A lone tryptophan, the only one in the target chain, sits on a helix at the site where this nanobody is modelled to bind. The target is a retrotransposon gag domain-containing protein from Sesamum, possibly just one domain of it.

Target sequence: MGAPVEEQPGISFTEEVMKNELPVNYRTPAVAGYDGTTDPQEHLSRFENAALLHRYTDGIKCRVFVTTFARAAQQWFNQLPPAVIGNFREFHSLFLHSSQAAGSIRRPS

Starting nanobody: QVQLVESGGGVVQPGRSLRLSCAASGFTLSIPVMGWYRQAPGKQRELVASILVFSGRTNYADSVKGRFTISRDNSKNTMYLQMNSLKPEDTAVYYCATHKFPFGGYGNAFHWGQGTQVTVSS

Co-folded model of the target and the binder:
Amino acid sequence: MGAPVEEQPGISFTEEVMKNELPVNYRTPAVAGYDGTTDPQEHLSRFENAALLHRYTDGIKCRVFVTTFARAAQQWFNQLPPAVIGNFREFHSLFLHSSQAAGSIRRPS
Amino acid sequence: QVQLVESGGGVVQPGRSLRLSCAASGFTLSIPVMGWYRQAPGKQRELVASILVFSGRTNYADSVKGRFTISRDNSKNTMYLQMNSLKPEDTAVYYCATHKFPFGGYGNAFHWGQGTQVTVSS
């Protein structure tokens, strides 16, 4: 049994986030997709650098960040409750806390 | 290894209140999103309330707004659903759920408890 399904997409962003229209010249950031198998903090840092370069506003950062998700990360996002994310600070913390619960004791290199 | 145990369900008359509890256990820690879902007989499971733990942002189904309140006690790793002014249409099995992101890209992101029955009838 998966997450509940509604007629309209159960968007995890609040309406305030969704109000942000993409610029006419919007370009997808050149950031590798995130599928949940690599370091989430590195992915977030790469995205934030791209967002800074393109001067994304807060709501645009939310909407664009989700476009970098694939596979397990996309599934994770799609299963979040509706309207749970109201700004990028919340998304940032949710992404990191959700990613770090299981794998914190590794010291490789 | 997260385990969820719901409690507080029962049979009550319309207009009465119940408080559901969800105890989360496991060695860790912070669970970033928690929520209550319910499933009435013959219906799909639906979101009732959710909370983003670190900011306190809540969201409620329209059918329960103003009557139900989700809250959390971080010191006990316990989430609550205060259900006031109960109606027969609130009759359902209530589940607490957490949403974790499996590091490594595999496995289920969503964990459910076993549920607790709430029955509102005259």

All structures and effects described here come from computation, not from experiment. Residues are numbered sequentially along each chain rather than by an antibody scheme.

In the starting design, our first lead, CDR3 lays Phe101 against that tryptophan, target Trp76. CDR1 rests on the target's Pro81, Val84 and Leu94, while CDR2 gathers around its Glu90.

## Trial 1: Two CDR2 side chains

With Leu52Phe and Phe54Ser, computed binding goes down sharply. In the current lead, Leu52 lies against target Glu90 and Leu94, while Phe54 only grazes target Ser93. The variant cannot be placed reliably, so crowding by the larger ring at 52 is only a possible explanation.

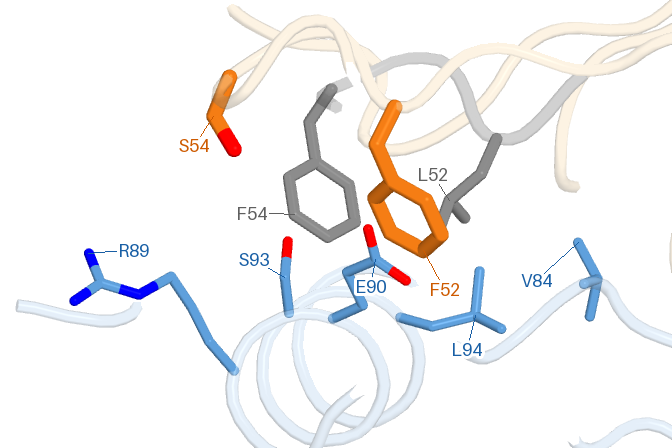
Leu52Phe and Phe54Ser near target Glu90, Ser93 and Leu94, with old side chains gray, new ones orange and target residues blue. In every panel, a dashed line is a polar contact in that particular model; some don't hold up in repeat predictions, and the text doesn't count them.

## Trial 2: Positions 57 and 110

Arg57His in CDR2 and Phe110Pro in CDR3 make a far poorer predicted binder. Arg57 forms a salt bridge with target Glu90 and also meets Thr14 and Gly86, whereas Phe110 just brushes target Gln79. No dependable pose emerges, but a short, mostly neutral histidine would probably lose the salt bridge, and proline could also distort CDR3.

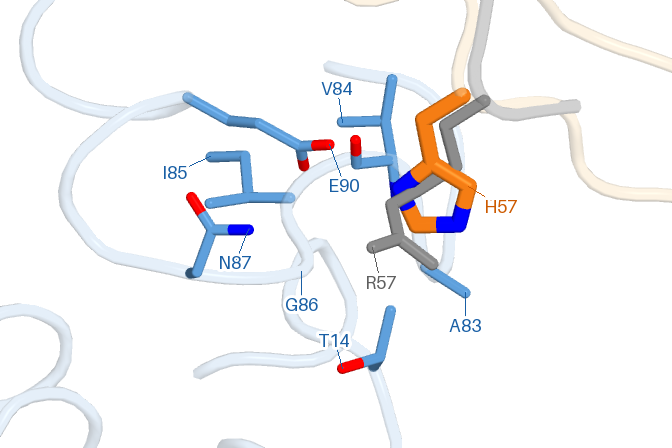
Arg57His beside target Thr14, Gly86 and Glu90.

## Trial 3: One mutation in each CDR

Thr28Arg, Leu52Phe and Gly105His are together computed to be highly unfavorable. Thr28 has no lasting target contact and Gly105 hardly reaches target Ala72, so Leu52 is the only well-packed residue replaced. The new contacts are uncertain. Leu52Phe has now appeared in two large losses, which casts suspicion on the ring without isolating it.

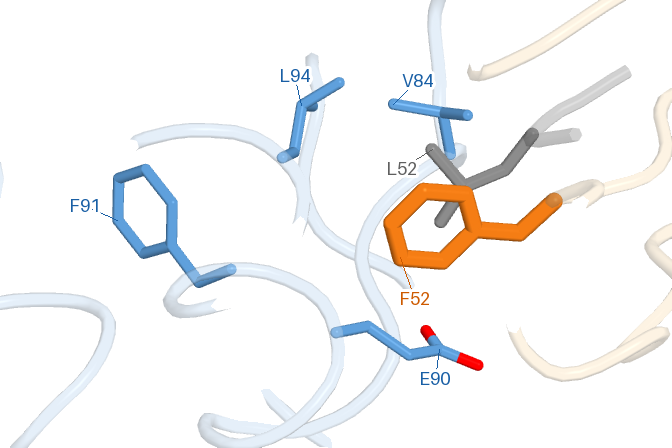
Leu52Phe among target Val84, Glu90, Phe91 and Leu94.

## Trial 4: Positions 28, 54 and 104

Thr28Phe, Phe54Lys and Gly104Ser are predicted to destabilize the complex. Of the original residues, only Phe54 has even a light hold on the target, at Ser93. With so little to lose and no trustworthy model of the variant, the contacts do not explain the result.

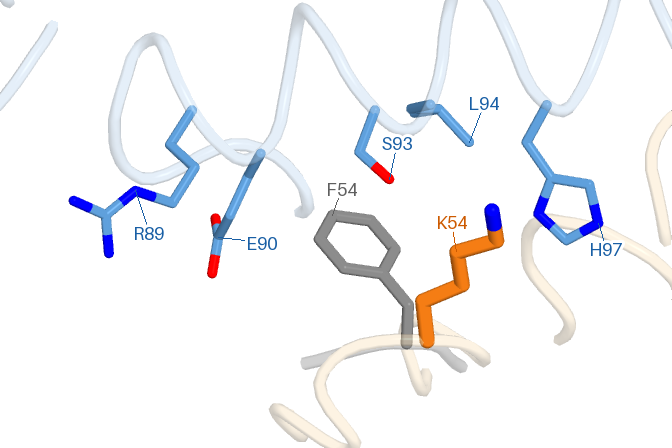
Phe54Lys near target Arg89, Glu90 and Ser93.

## Trial 5: Positions 28, 54 and 103

Thr28Pro, Phe54Glu and Phe103Tyr leave computed binding about where it was. Pro28 picks up target Ala101, Glu54 hydrogen-bonds to target Ser93, and Tyr103 keeps target Ser99 while reaching Thr37, Thr38 and Pro40. Binder Pro102 takes over target Ala73 and Trp76 from Phe101, and binder Val33 loses target Val84. Gains and losses may cancel, and the mutations are not kept.

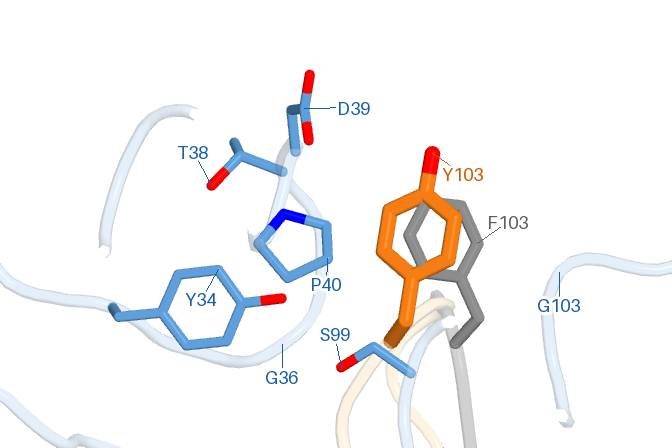
Phe103Tyr with target Thr38, Pro40 and Ser99.

## Trial 6: Along CDR3

Phe101Tyr, Gly105Gln and Tyr106Val are computed to be roughly neutral, so the current lead stands. Phe101 packs against target Ala72, Ala73, Trp76, Ser98 and Ser99, but the tyrosine only skims Trp76 and Ser98, and the other new residues add little contact. The nanobody shifts and its Phe103 moves onto target Ala73 and Trp76, suggesting that another CDR3 residue can cover this patch.

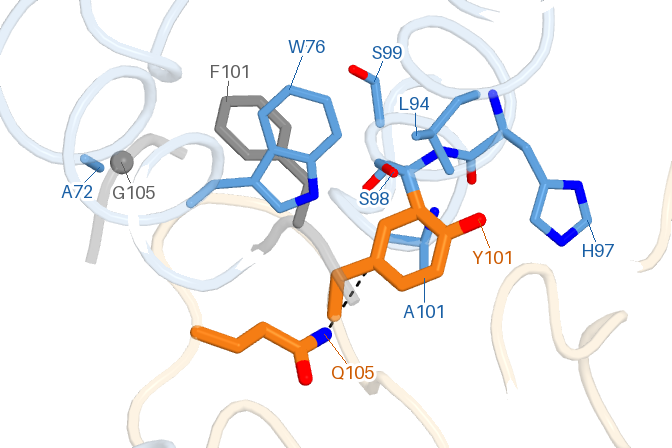
Phe101Tyr and Gly105Gln near target Ala72, Trp76, Ser98 and Ala101.

## Trial 7: One proline out, another in

Pro32Leu in CDR1 with Ala109Pro in CDR3 gives a poorer predicted binder. Pro32 sits on target Leu94, and Ala109 lightly touches target Gln79. The variant finds no convincing placement. Because proline restricts the backbone, either mutation might change the shape of its loop.

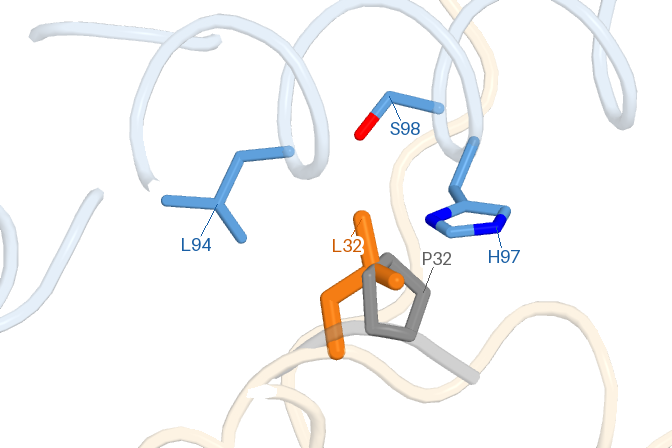
Pro32Leu beside target Leu94, His97 and Ser98.

## Trial 8: Exchanging histidines

After Arg57His, His99Ser and Phe101His, computed binding falls a long way. All three original residues are engaged: Arg57 with target Glu90, His99 with target Gln79 and Leu80, and Phe101 with the target's Trp76 patch. The new arrangement is unresolved, but smaller polar replacements plausibly give up both the salt bridge and nonpolar packing.

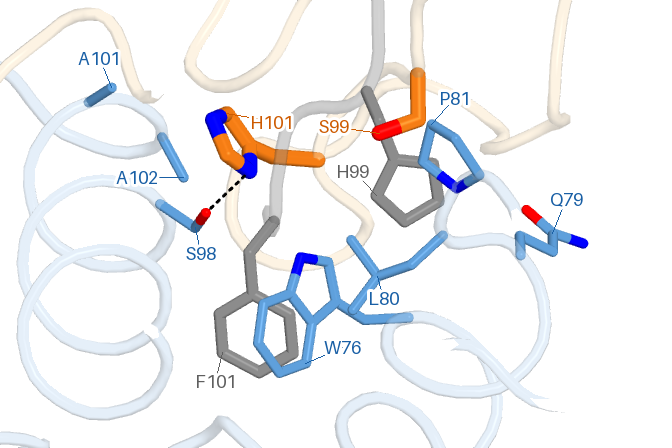
Phe101His and His99Ser near target Trp76, Gln79 and Leu80.

## Trial 9: Like for like

Phe54Tyr, Arg57Lys and Tyr106Trp are predicted to destabilize the complex severely. The two original aromatics make little or no target contact, which points toward Arg57. Lysine keeps the charge but lacks the flat guanidinium group that pairs so well with a carboxylate such as target Glu90. That remains an inference, given the accompanying mutations and the lack of a reliable pose.

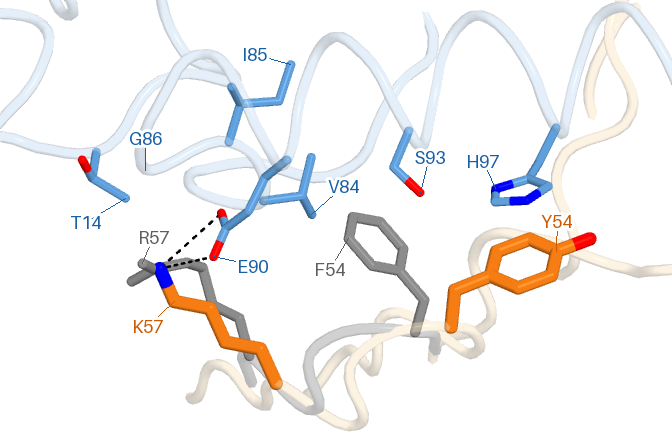
Arg57Lys and Phe54Tyr with target Thr14, Glu90 and Ser93.

## Trial 10: Positions 33, 101 and 102

With Val33Ile, Phe101Leu and Pro102Arg, computed binding goes up, and this variant becomes the current lead. Ile33 meets the same target residues as valine, Pro81, Val84 and Leu94, and its extra carbon may fill that nonpolar patch better. Leu101 gives up the phenylalanine's packing, and Arg102 makes only glancing contacts.

As the pose shifts, binder Phe103 settles on target Trp76 and Phe95, and the backbone of binder Ser30 hydrogen-bonds to target His97, although binder Leu47 and Ser50 leave target Pro81. The gain may lie in this rearrangement, and no single mutation can claim it.

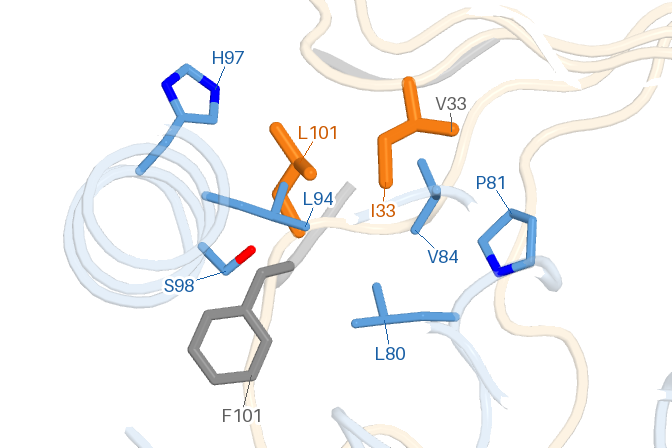
Phe101Leu and Val33Ile near target Pro81, Val84, Leu94 and Ser98, with the old binder laid onto the new pose.

## Trial 11: Charges and a proline in CDR3

Lys100Glu, Asn108Pro and Phe110Arg yield a much poorer predicted binder. Neither Lys100 nor Asn108 holds the target steadily, and Phe110 only skirts target Gln79. The old contacts offer no explanation and the new ones cannot be assigned, though the altered charges or backbone could disturb the loop itself.

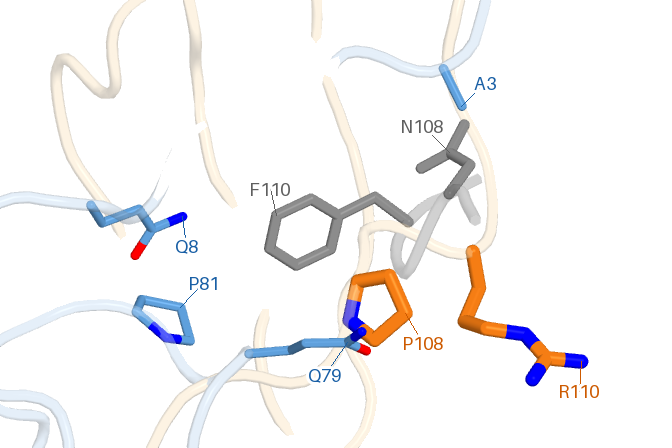
Asn108Pro and Phe110Arg near target Gln79 and Pro81, with the variant laid onto the earlier design's pose.

## Trial 12: Positions 54, 59 and 99

Phe54Val, Asn59Phe and His99Leu are computed to be favorable, and all three pass into the current lead. Val54 keeps target Ser93 but releases Leu94, both of which Phe54 had come to rest on. Phe59 trades a hydrogen bond to the backbone of target Pro82 for packing on Pro82 and Ala83, and Leu99 sits against target Pro81, which histidine was only grazing. Nonpolar side chains seem a reasonable match for this proline-rich target loop.

The nanobody moves again, bringing Leu101 onto target Leu80 and Leu94 and letting Asn108 hydrogen-bond to the backbone of target Trp76. Among the costs is the bond from binder Ser30 to target His97.

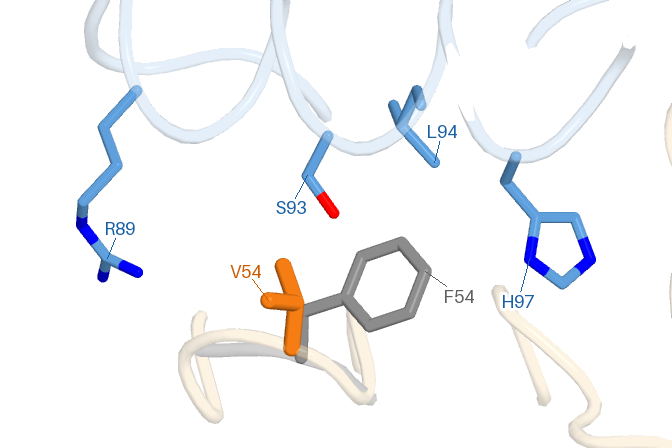
Phe54Val beside target Arg89, Ser93 and Leu94.

## Trial 13: Positions 102 and 107

Arg102Ile and Gly107Tyr send computed binding steeply down. Arg102 has only faint contact with target Trp76 and Ser98, as does Gly107 with target Gln79, and the variant has no well-defined pose. Perhaps CDR3 needs glycine's small size or flexibility at 107, but the contacts cannot settle it.

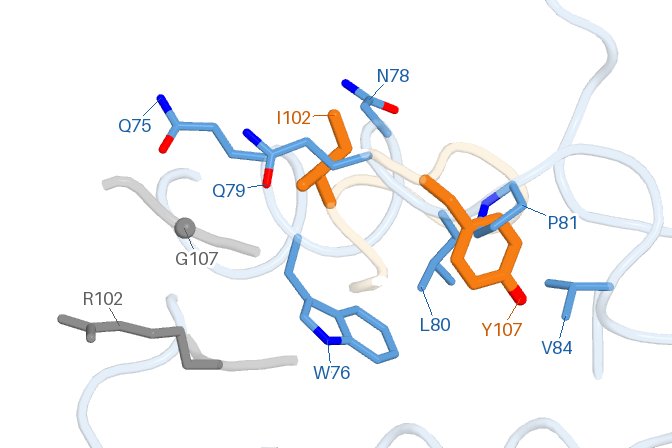
Gly107Tyr and Arg102Ile near target Gln75, Trp76 and Gln79, with the variant laid onto the earlier design's pose.

## Trial 14: Two asparagines

Pro32Asn and the reversion Phe59Asn are predicted to destabilize the complex greatly. Where Pro32 leans on target His97, Asn32 hydrogen-bonds to His97 and Ser98 and touches Leu94. Asn59 retains target Ala83 but loses Pro82. In the shifted pose, binder Ile33 and Leu101 both come off target Leu94, so the new hydrogen bonds apparently fail to repay the lost nonpolar packing.

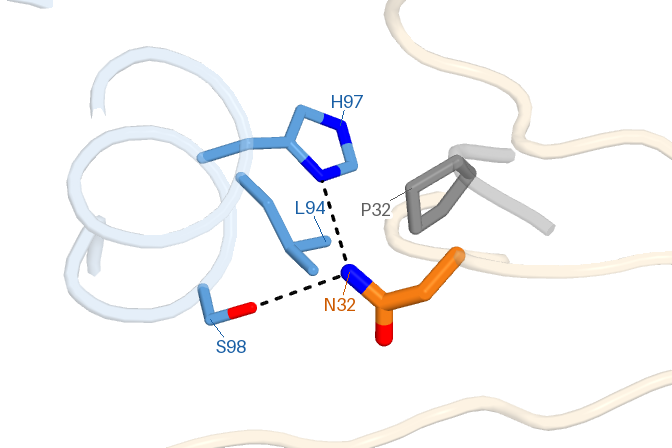
Pro32Asn with target Leu94, His97 and Ser98.

## Trial 15: Positions 55, 101 and 103

The combination of Ser55Arg, Leu101Phe and Phe103His is computed to be strongly unfavorable. Arg55 replaces serine's hydrogen bond to target Glu90 with a salt bridge, but brings its positive charge close to target Arg89. Binder Arg57 also loses its packing on Glu90, and binder Leu52 leaves target Leu94.

Residue 101 moves from target Leu80 and Leu94 to the more polar His97 and Ser98. His103 keeps target Trp76 and Phe95 and hydrogen-bonds to Tyr34, but loses Gly36, Pro40 and Ala73. Charge repulsion and poorer nonpolar packing may both contribute.

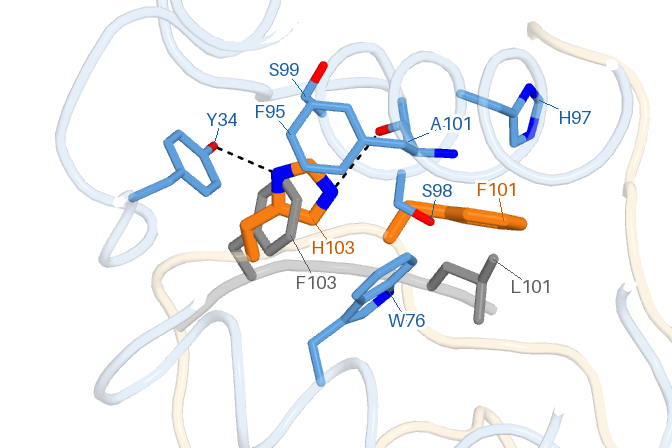
Phe103His and Leu101Phe among target Tyr34, Trp76, Phe95, His97 and Ser98.

## Trial 16: Positions 33, 55 and 101

Ile33Phe, Ser55Arg and Leu101Tyr produce a far poorer predicted binder. In the current lead, Ile33 and Leu101 share target Leu94 and between them cover Leu80, Pro81 and Val84, while Ser55 bonds to target Glu90. Every replacement is bulkier, so crowding is plausible, although the modelled complex is too uncertain to show it.

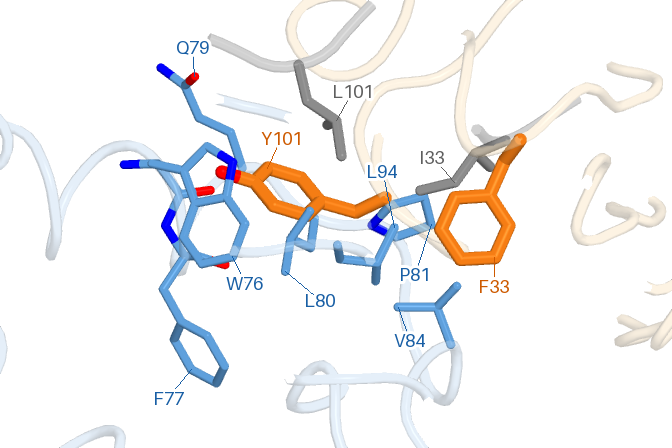
Leu101Tyr and Ile33Phe near target Leu80, Pro81, Val84 and Leu94, with the variant laid onto the earlier design's pose.

## Trial 17: Positions 30 and 108

Ser30Asn and Asn108Pro are predicted to stabilize the complex, and both are kept. Ser30 scarcely reaches target His97, whereas the longer asparagine packs against it and forms a hydrogen bond. Pro108 gives up hydrogen bonds to target Trp76 and Gln79 and instead lies against Gln75, Trp76 and Gln79. The pose adjusts, with binder Pro32 gaining target Leu94 and Ser98, while binder Phe59 loses target Ala83 and Leu99 loses target Pro81.

Asn108Pro was also part of the large loss in trial 11, so its companions there, or the different lead, probably account for the contrast.

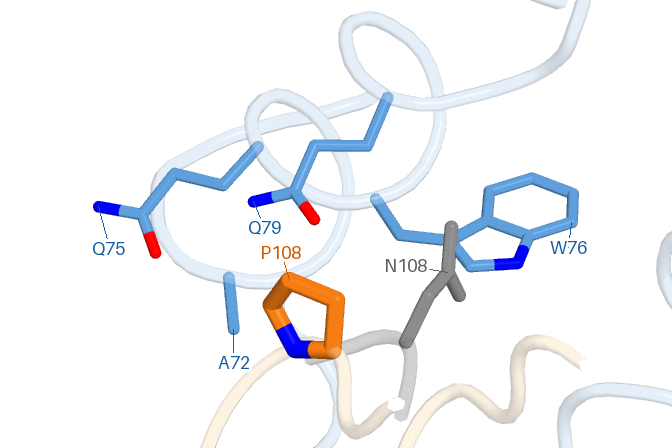
Asn108Pro beside target Gln75, Trp76 and Gln79, with the old binder laid onto the new pose.

## The resulting design

The best design is that of trial 17, which carries the mutations of trials 10, 12 and 17. It is a far better predicted binder than the start, and its interface is modelled with moderate confidence.

Final sequence: QVQLVESGGGVVQPGRSLRLSCAASGFTLNIPIMGWYRQAPGKQRELVASILVVSGRTFYADSVKGRFTISRDNSKNTMYLQMNSLKPEDTAVYYCATLKLRFGGYGPAFHWGQGTQVTVSS

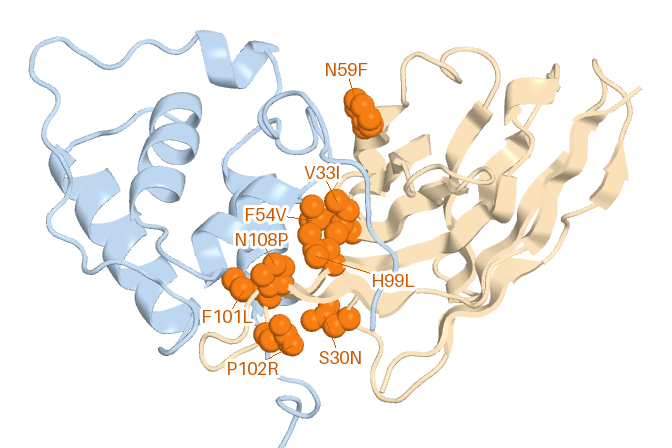
The whole final complex, with the target pale blue, the binder pale orange and side chains that differ from the start as orange spheres.

## What this target wants

The predictions favor moderately sized nonpolar side chains over the target's Pro81, Val84 and Leu94, supplied by binder Pro32, Ile33 and Leu52, with Phe59 on target Pro82. Around target Trp76 they favor Leu99, Leu101 and Pro108. Further along the surface, binder Phe103 meets target Thr37 and Thr38, and Gly104 and Gly105 make backbone hydrogen bonds to target Gly36.

The favored polar partners are binder Arg57 and a small Ser55 for target Glu90, and binder Asn30 for target His97.

Predicted binding drops in designs that put an aromatic ring at binder position 33 or 52, put arginine at 55, or replace Pro32, Arg57, Gly107 or Phe110. Since mutations always came in groups, these are tendencies rather than isolated effects. Overall, the predictions favor keeping the nonpolar patch covered and the Glu90 pairing intact over adding polar bonds at their expense.